Side-chain changes in a minibinder for a sulfur carrier protein

The target is the molybdopterin synthase sulfur carrier subunit from Halobacteria.

Target sequence: MDVTVYGPLRAATEAKTVEVTVDGDTVGAVITAFVDAYPRAESQLVDEGGDLRPSVRVMVDGDSADRDERVPPDATIELFPAMRGG

Starting binder sequence: GPTVTITLESGKVIEKKMSSFAPRIAGVTITRSGDTVSATATSKKGRTATKTYTDEVLREDGIENPENPDEDDADYLAYQAIMLLEYLENQ

The two are predicted to dock like this:
Amino acid sequence: MDVTVYGPLRAATEAKTVEVTVDGDTVGAVITAFVDAYPRAESQLVDEGGDLRPSVRVMVDGDSADRDERVPPDATIELFPAMRGG
Amino acid sequence: GPTVTITLESGKVIEKKMSSFAPRIAGVTITRSGDTVSATATSKKGRTATKTYTDEVLREDGIENPENPDEDDADYLAYQAIMLLEYLENQ
């Protein structure tokens, strides 16, 4: 599954798009697999309780998606990190 | 799905699928002044929000050619301005 990342997440991946092997079909499963592959991204995506930070957006085929939503196997996944100040 | 129109300084137009935002966003304009890039999002009600970045900050954020951003870089800049606009509208 291809995951496109933006902003400071690129420091963790060292690429704009990475392939992640996901065991499951939900946004939560994608995030878990992504953090397992790129542990330096964990604090940017999830809080201490394991919940997605409210400032992070996950886009599935251009639509904002919540953790429990299903992800088709051929979906375009985009991770938008928190806002940065100017 | 519904798109947001992103207009670059060159006049290039990018249509980005953003179904969650597109009904409320009129567009985003990305402009350049010296070594800075500004993204201005405009709501359909006429409110605006602008995020401004230096070339140095953009390179730190993984935008290697801030003087000539590609479509992925334009998407990121537009998204940041849209998020600021949405934040301001929800206060």

Every structure and outcome here is a computer prediction, with nothing measured in a laboratory.

Round 1. Problem: What does D61M/D73Q/L84W, in the binder's two helices, do to the complex? Solution: It is predicted to destabilize it. Binder D61 originally rests against target R84, D73 forms a salt bridge with target R10, and L84 has no steady partner. The variant cannot be placed reliably, so lost charge pairing is only a possible cause. The starting design remains the running best.

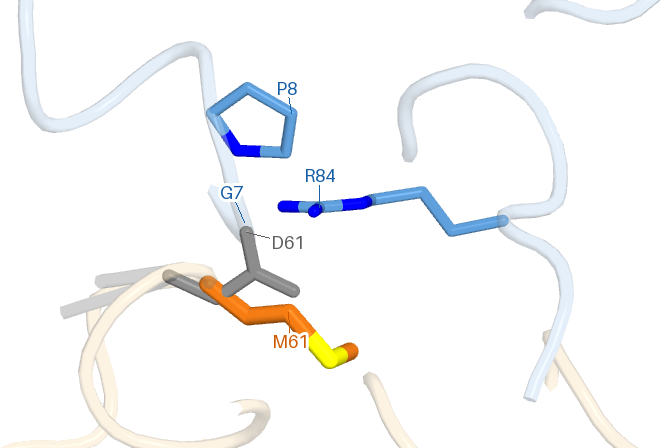
D61M, overlaid on the earlier pose near target G7, P8 and R84, with the old side chain gray, the new one orange and target residues blue. Only one of the repeated predictions is pictured each time, with dashes for its possible hydrogen bonds; the text goes by what most predictions agree on, which may be fewer bonds.

Round 2. Problem: Does K17I, in the binder's second strand, matter? Solution: It is computed to be neutral and is not kept. Lysine and isoleucine both only graze target G62, which suggests little to gain or lose.

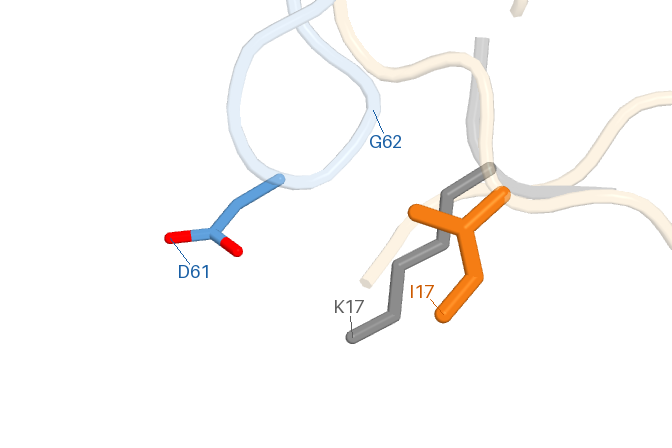
K17I beside target D61 and G62.

Round 3. Problem: How does Y79M, in the binder's second helix, fare? Solution: It is a large predicted gain and becomes the running best. Methionine keeps tyrosine's packing against target R57 and F80 and also reaches target M59. Elsewhere, binder S20 settles against target D63 and S64, and binder Y76 hydrogen-bonds to the backbone of target A82. A slimmer, flexible nonpolar side chain may let the surrounding surfaces fit more closely.

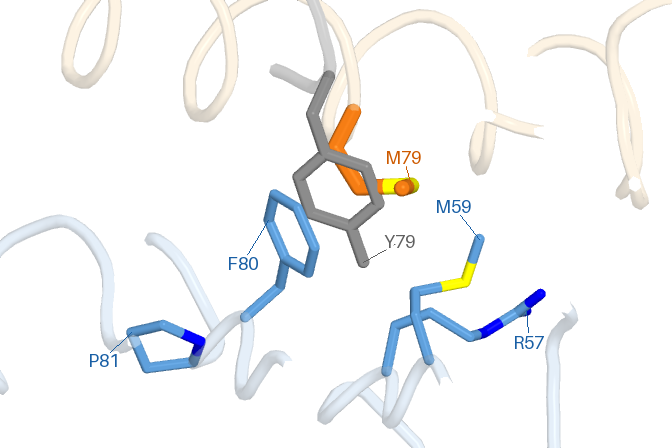
Y79M among target R57, M59, F80 and P81.

Round 4. Problem: What follows from K16Y/S20K/Y76F, spanning the binder's second strand, the next loop and the second helix? Solution: The variant is expected to be a weaker binder and is set aside. Binder position 16 gives up its hydrogen bond to target Y6 and salt bridge with target E78. The new K20 takes over both, but abandons serine's hydrogen bonds to target G62, D63 and S64. Binder F76 packs as before, without the hydroxyl that bonded to the backbone of target P81 and A82. Any of these could contribute.

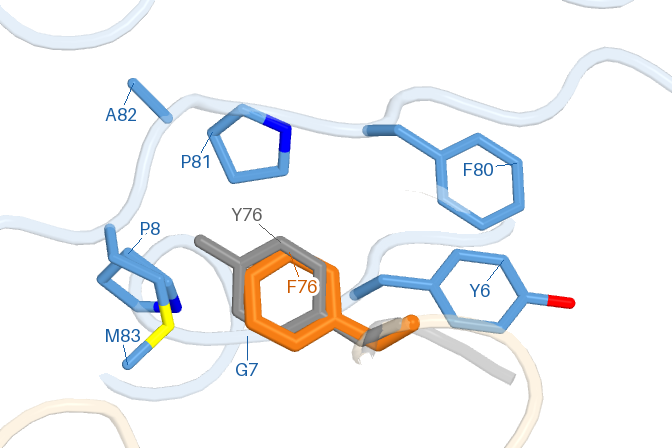
Y76F with target Y6, G7, P8, P81, A82 and M83.

Round 5. Problem: What about F21W/D75K/M83V, in the binder's loop and second helix? Solution: The combination is computed to be favorable and is carried forward. Tryptophan extends the loop's packing from target M59 to target R57 and S64. Binder K75 stays against target Y6, adds target M59 and F80, and replaces binder K16 as the partner of target E78. Valine keeps target R57 and adds target S55 and M83. Each mutation broadens contact, so none can take sole credit.

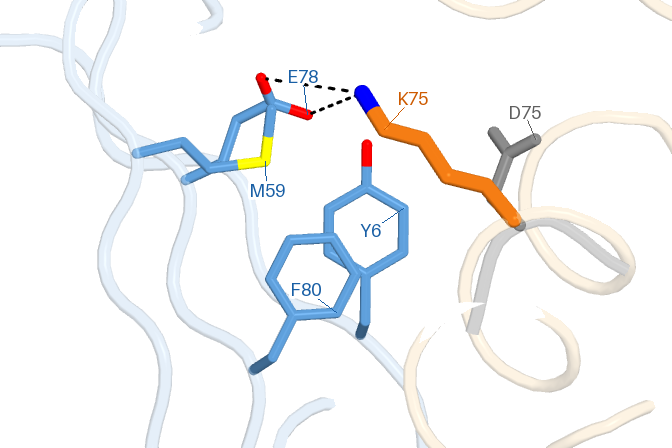
D75K near target Y6, M59, E78 and F80.

Round 6. Problem: How does S20A/Q80L/L84Y, in the same loop and helix, compare? Solution: It is a predicted loss and is dropped. Alanine still touches target S64 but lacks serine's hydrogen bond to its backbone, and binder Y76 leaves target P8. Binder positions 80 and 84 only skim the target before and after. The missing hydroxyl is a plausible cause, though it is not tested alone.

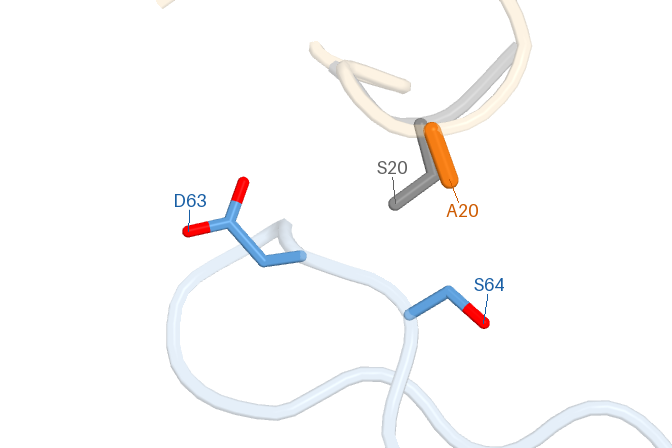
S20A beside target D63 and S64.

Round 7. Problem: What does D61Y do in the binder's first helix? Solution: It is computed to be unfavorable, so aspartate stays. Tyrosine lies against target P8, M83 and R84 and bonds to the R84 backbone, but forfeits the salt bridge with that arginine. Salt bridges from binder D70 to target K16 and binder D73 to target R10 also disappear. The extra packing apparently does not repay the disturbance.

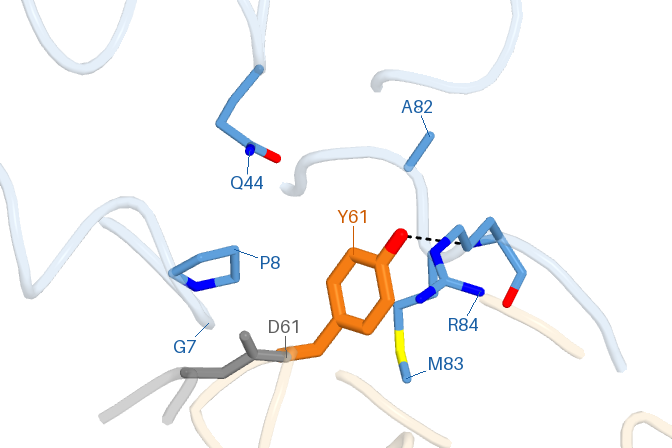
D61Y near target P8, M83 and R84.

Round 8. Problem: What happens with S20D/W21E/K75I, which adds acids to the binder's loop and removes a charge from its second helix? Solution: It is predicted to destabilize the complex and is not kept. Binder D20 preserves serine's contacts with target S64. Binder E21 trades tryptophan's broad packing for a salt bridge with target R57 and a hydrogen bond to target S64. Isoleucine releases target M59 and E78, and binder V83 loses target S55 and R57. Reduced packing may outweigh the new polar bonds.

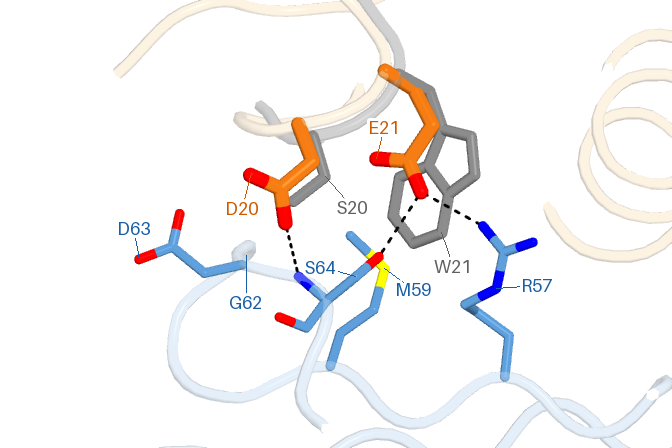
W21E and S20D with target R57, M59, G62, D63 and S64.

Round 9. Problem: Does Q80V, in the binder's second helix, shift the balance? Solution: Predicted binding is about unchanged, and glutamine stays. Valine turns a glancing touch on target M83 into real packing, while binder V57 loses target R84. The two effects may cancel, or both may be minor.

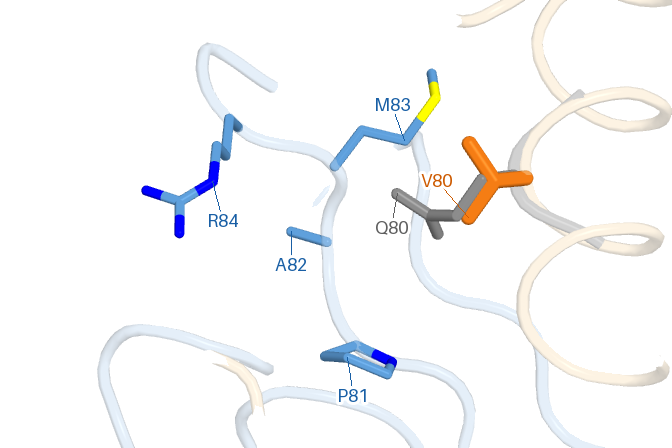
Q80V beside target P81, A82, M83 and R84.

Round 10. Problem: What does K75I do on its own? Solution: It is predicted to stabilize the complex and joins the running best. Isoleucine keeps the packing against target Y6 and F80 while giving up target M59 and E78, and binder K16 recovers its salt bridge with target E78. This division of labor seems to suit the site, with a nonpolar group covering the aromatic rings and another residue pairing the charge. It also points to the loop mutations as the likely trouble in round 8.

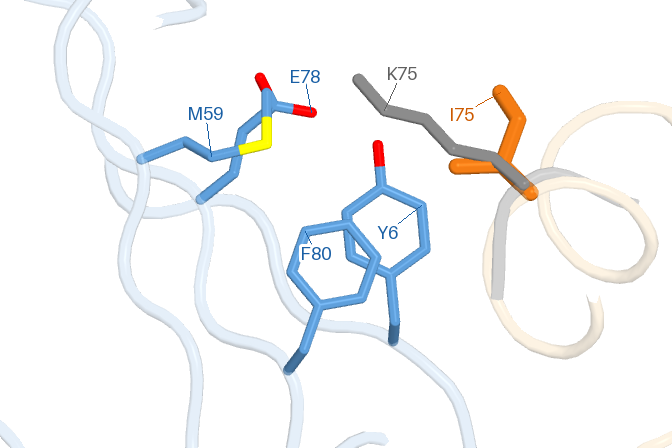
K75I among target Y6, M59, E78 and F80.

Round 11. Problem: How does K51M, in the binder's fifth strand, fare? Solution: It makes no appreciable computed difference and is left out. Both side chains lean on target M83, so this contact probably does not depend on lysine's charge.

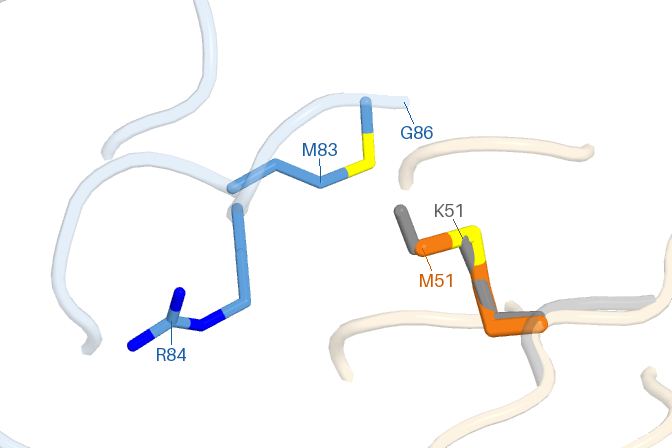
K51M near target M83, R84 and G86.

Round 12. Problem: What comes of D61E, which lengthens the binder's acid by one carbon? Solution: The result is a predicted loss, and the running best stands. Aspartate touches target P8 and forms a salt bridge with target R84. Glutamate instead lies along target M83 and R84 and bonds to the R84 backbone. Binder V83 also loses target M83, and binder Y87 its hydrogen bond to target P54. Keeping the charge is evidently not enough, and reach appears to matter.

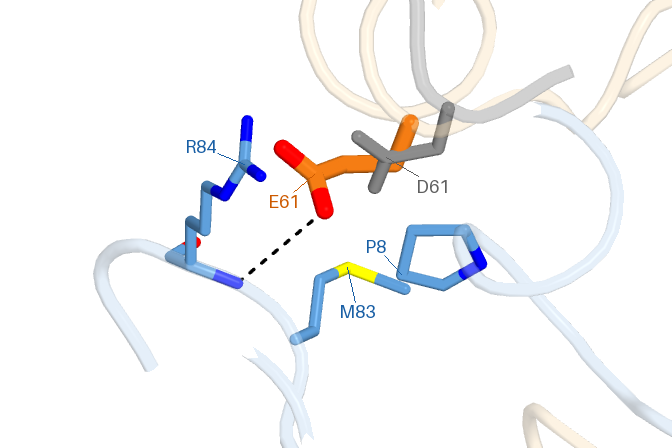
D61E with target P8, M83 and R84.

Round 13. Problem: And K17E/E60M/D61E, in the binder's second strand and first helix? Solution: This variant is expected to be a weaker binder and is discarded. Binder position 17 loses the hydrogen bond that lysine now makes to the backbone of target D61, while position 60 remains marginal. Binder E61 does form a salt bridge with target R84 here, but again leaves target P8, and binder S19 loses its bond to target D63. Retaining that salt bridge does not rescue the combination.

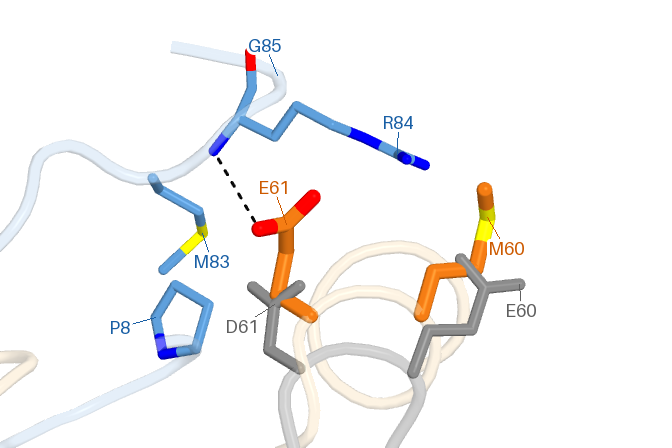
D61E and E60M near target P8, M83, R84 and G85.

Round 14. Problem: What is the effect of Q80S in the binder's second helix? Solution: It is computed to be unfavorable and is not adopted. In the running best, glutamine rests against target M83, which serine scarcely reaches. A new hydrogen bond from binder K51 to the backbone of target R84 does not compensate. Since valine is tolerated in round 9, sufficient bulk may matter more than the amide.

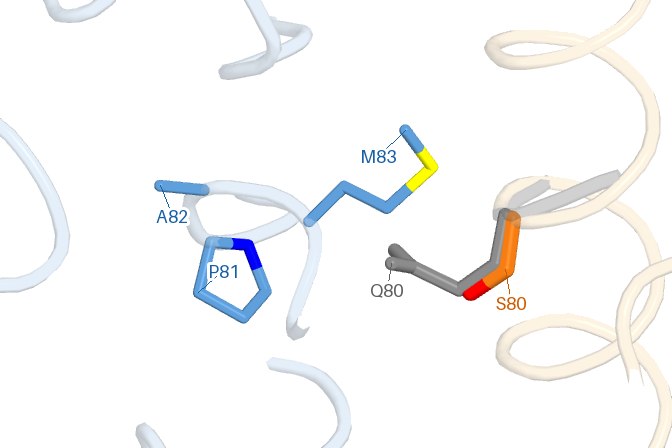
Q80S beside target P81, A82 and M83.

Round 15. Problem: How does the running best respond to M79Y in its second helix? Solution: It suffers a large predicted loss, so methionine stays. Tyrosine still meets target R57 and F80 and adds hydrogen bonds to the backbone of target S55 and P81. However, binder Y87 loses its bonds to the backbone of target P54 and S55, and binder W21 leaves target S64. In keeping with round 3, the rigid ring seems to fit at its neighbors' expense.

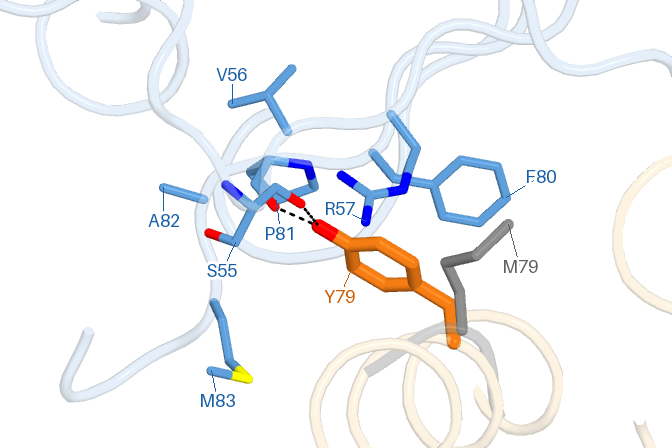
M79Y among target S55, R57, F80 and P81.

Round 16. Problem: What does E86F do, farther along that helix? Solution: It is predicted to destabilize the complex greatly and is rejected. Glutamate forms a salt bridge with target R57, whereas phenylalanine finds no lasting partner. Binder M79 also loses target R57, and binder S20 parts from target S64. The acid may hold the arginine where other side chains can pack against it.

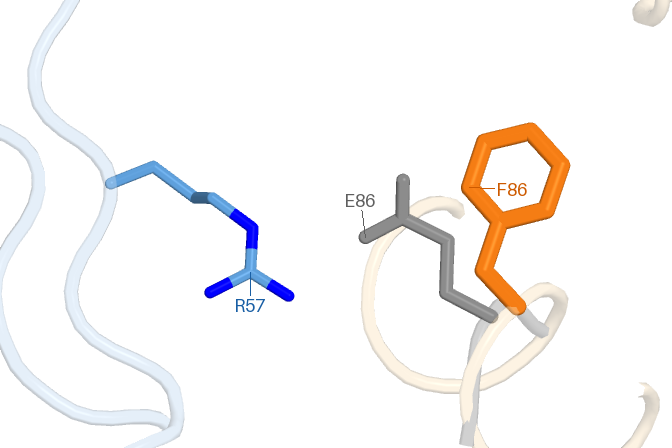
E86F beside target R57.

Round 17. Problem: Does L84M, in the same helix, change anything? Solution: It is computed to be neutral, and leucine is retained. Either side chain merely brushes target M83, so the position probably contributes little directly.

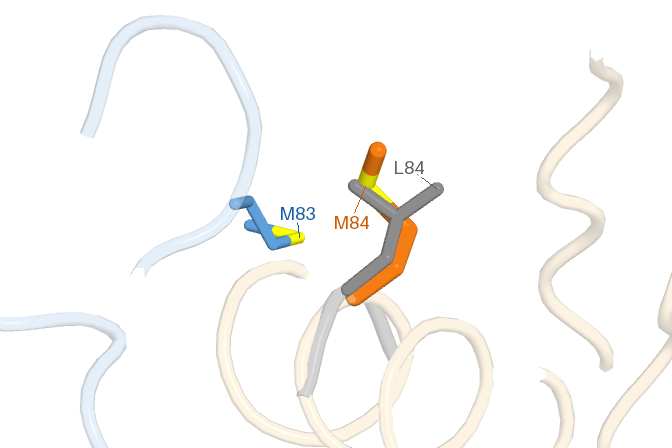
L84M beside target M83.

Round 18. Problem: What results from M18Y/V83Q/Y87N, in the binder's loop and second helix? Solution: The variant is expected to be a much weaker binder and is set aside. Binder Y18 makes firmer contact than methionine, meeting target M59, G62 and E78. Binder Q83 keeps valine's partners and adds a bond to the backbone of target S55. Asparagine, though, loses tyrosine's packing and backbone hydrogen bonds at target P54 and S55. That is a likely cost, but binder K17 and W21 also lose contacts, and no mutation is isolated.

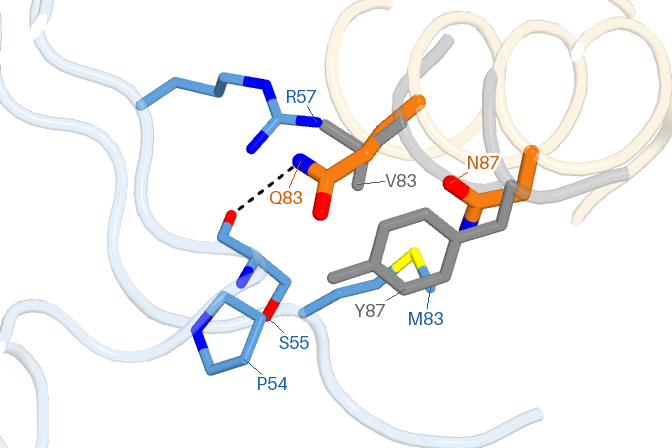
V83Q and Y87N with target P54, S55, R57 and M83.

Round 19. Problem: What about M79E, which places a binder acid near target R57? Solution: It is computed to be strongly unfavorable and is not kept. Like methionine, glutamate lies against target R57 and F80, and it forms no salt bridge. Binder W21 loses target M59 and S64. Holding an unpaired charge against a largely nonpolar patch is probably costly.

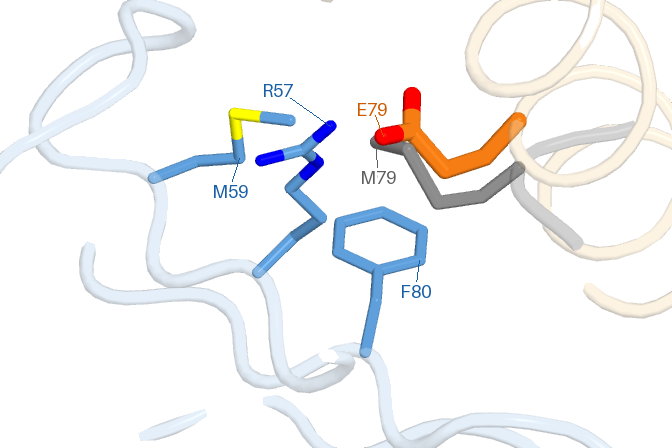
M79E among target R57, M59 and F80.

The best design overall is the one from round 10. It carries F21W/D75I/Y79M/M83V, has a confidently modelled interface, and is expected to be a much stronger binder than the starting design.

Final binder sequence: GPTVTITLESGKVIEKKMSSWAPRIAGVTITRSGDTVSATATSKKGRTATKTYTDEVLREDGIENPENPDEDDAIYLAMQAIVLLEYLENQ

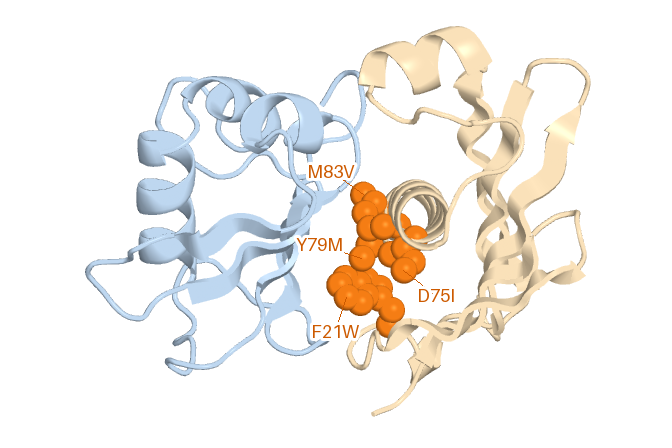
The final complex, with the target pale blue, the binder pale orange and side chains that differ from the start as orange spheres.

The predictions favor a nonpolar center on the binder's second helix: flexible M79 against target R57 and F80, and I75 against target Y6 and F80. Binder W21 and V83 add packing around target R57, though their support comes only from combined mutations. The same caution applies to binder Y76, over target Y6 and P8, to binder Y87, at target P54 and S55, and to the hydrogen bond from binder S20 to target S64.

Around that center, the predictions favor well-placed charges: binder E86 for target R57, the short binder D61 for target R84, and binder K16 for target E78. Binder position 80 appears to need enough bulk to reach target M83, while positions 17, 51 and 84 tolerate the single nonpolar swaps tried. The predictions argue against longer side chains at binder position 61, and most strongly against tyrosine or glutamate at 79 and against trading the acid at 86 for phenylalanine.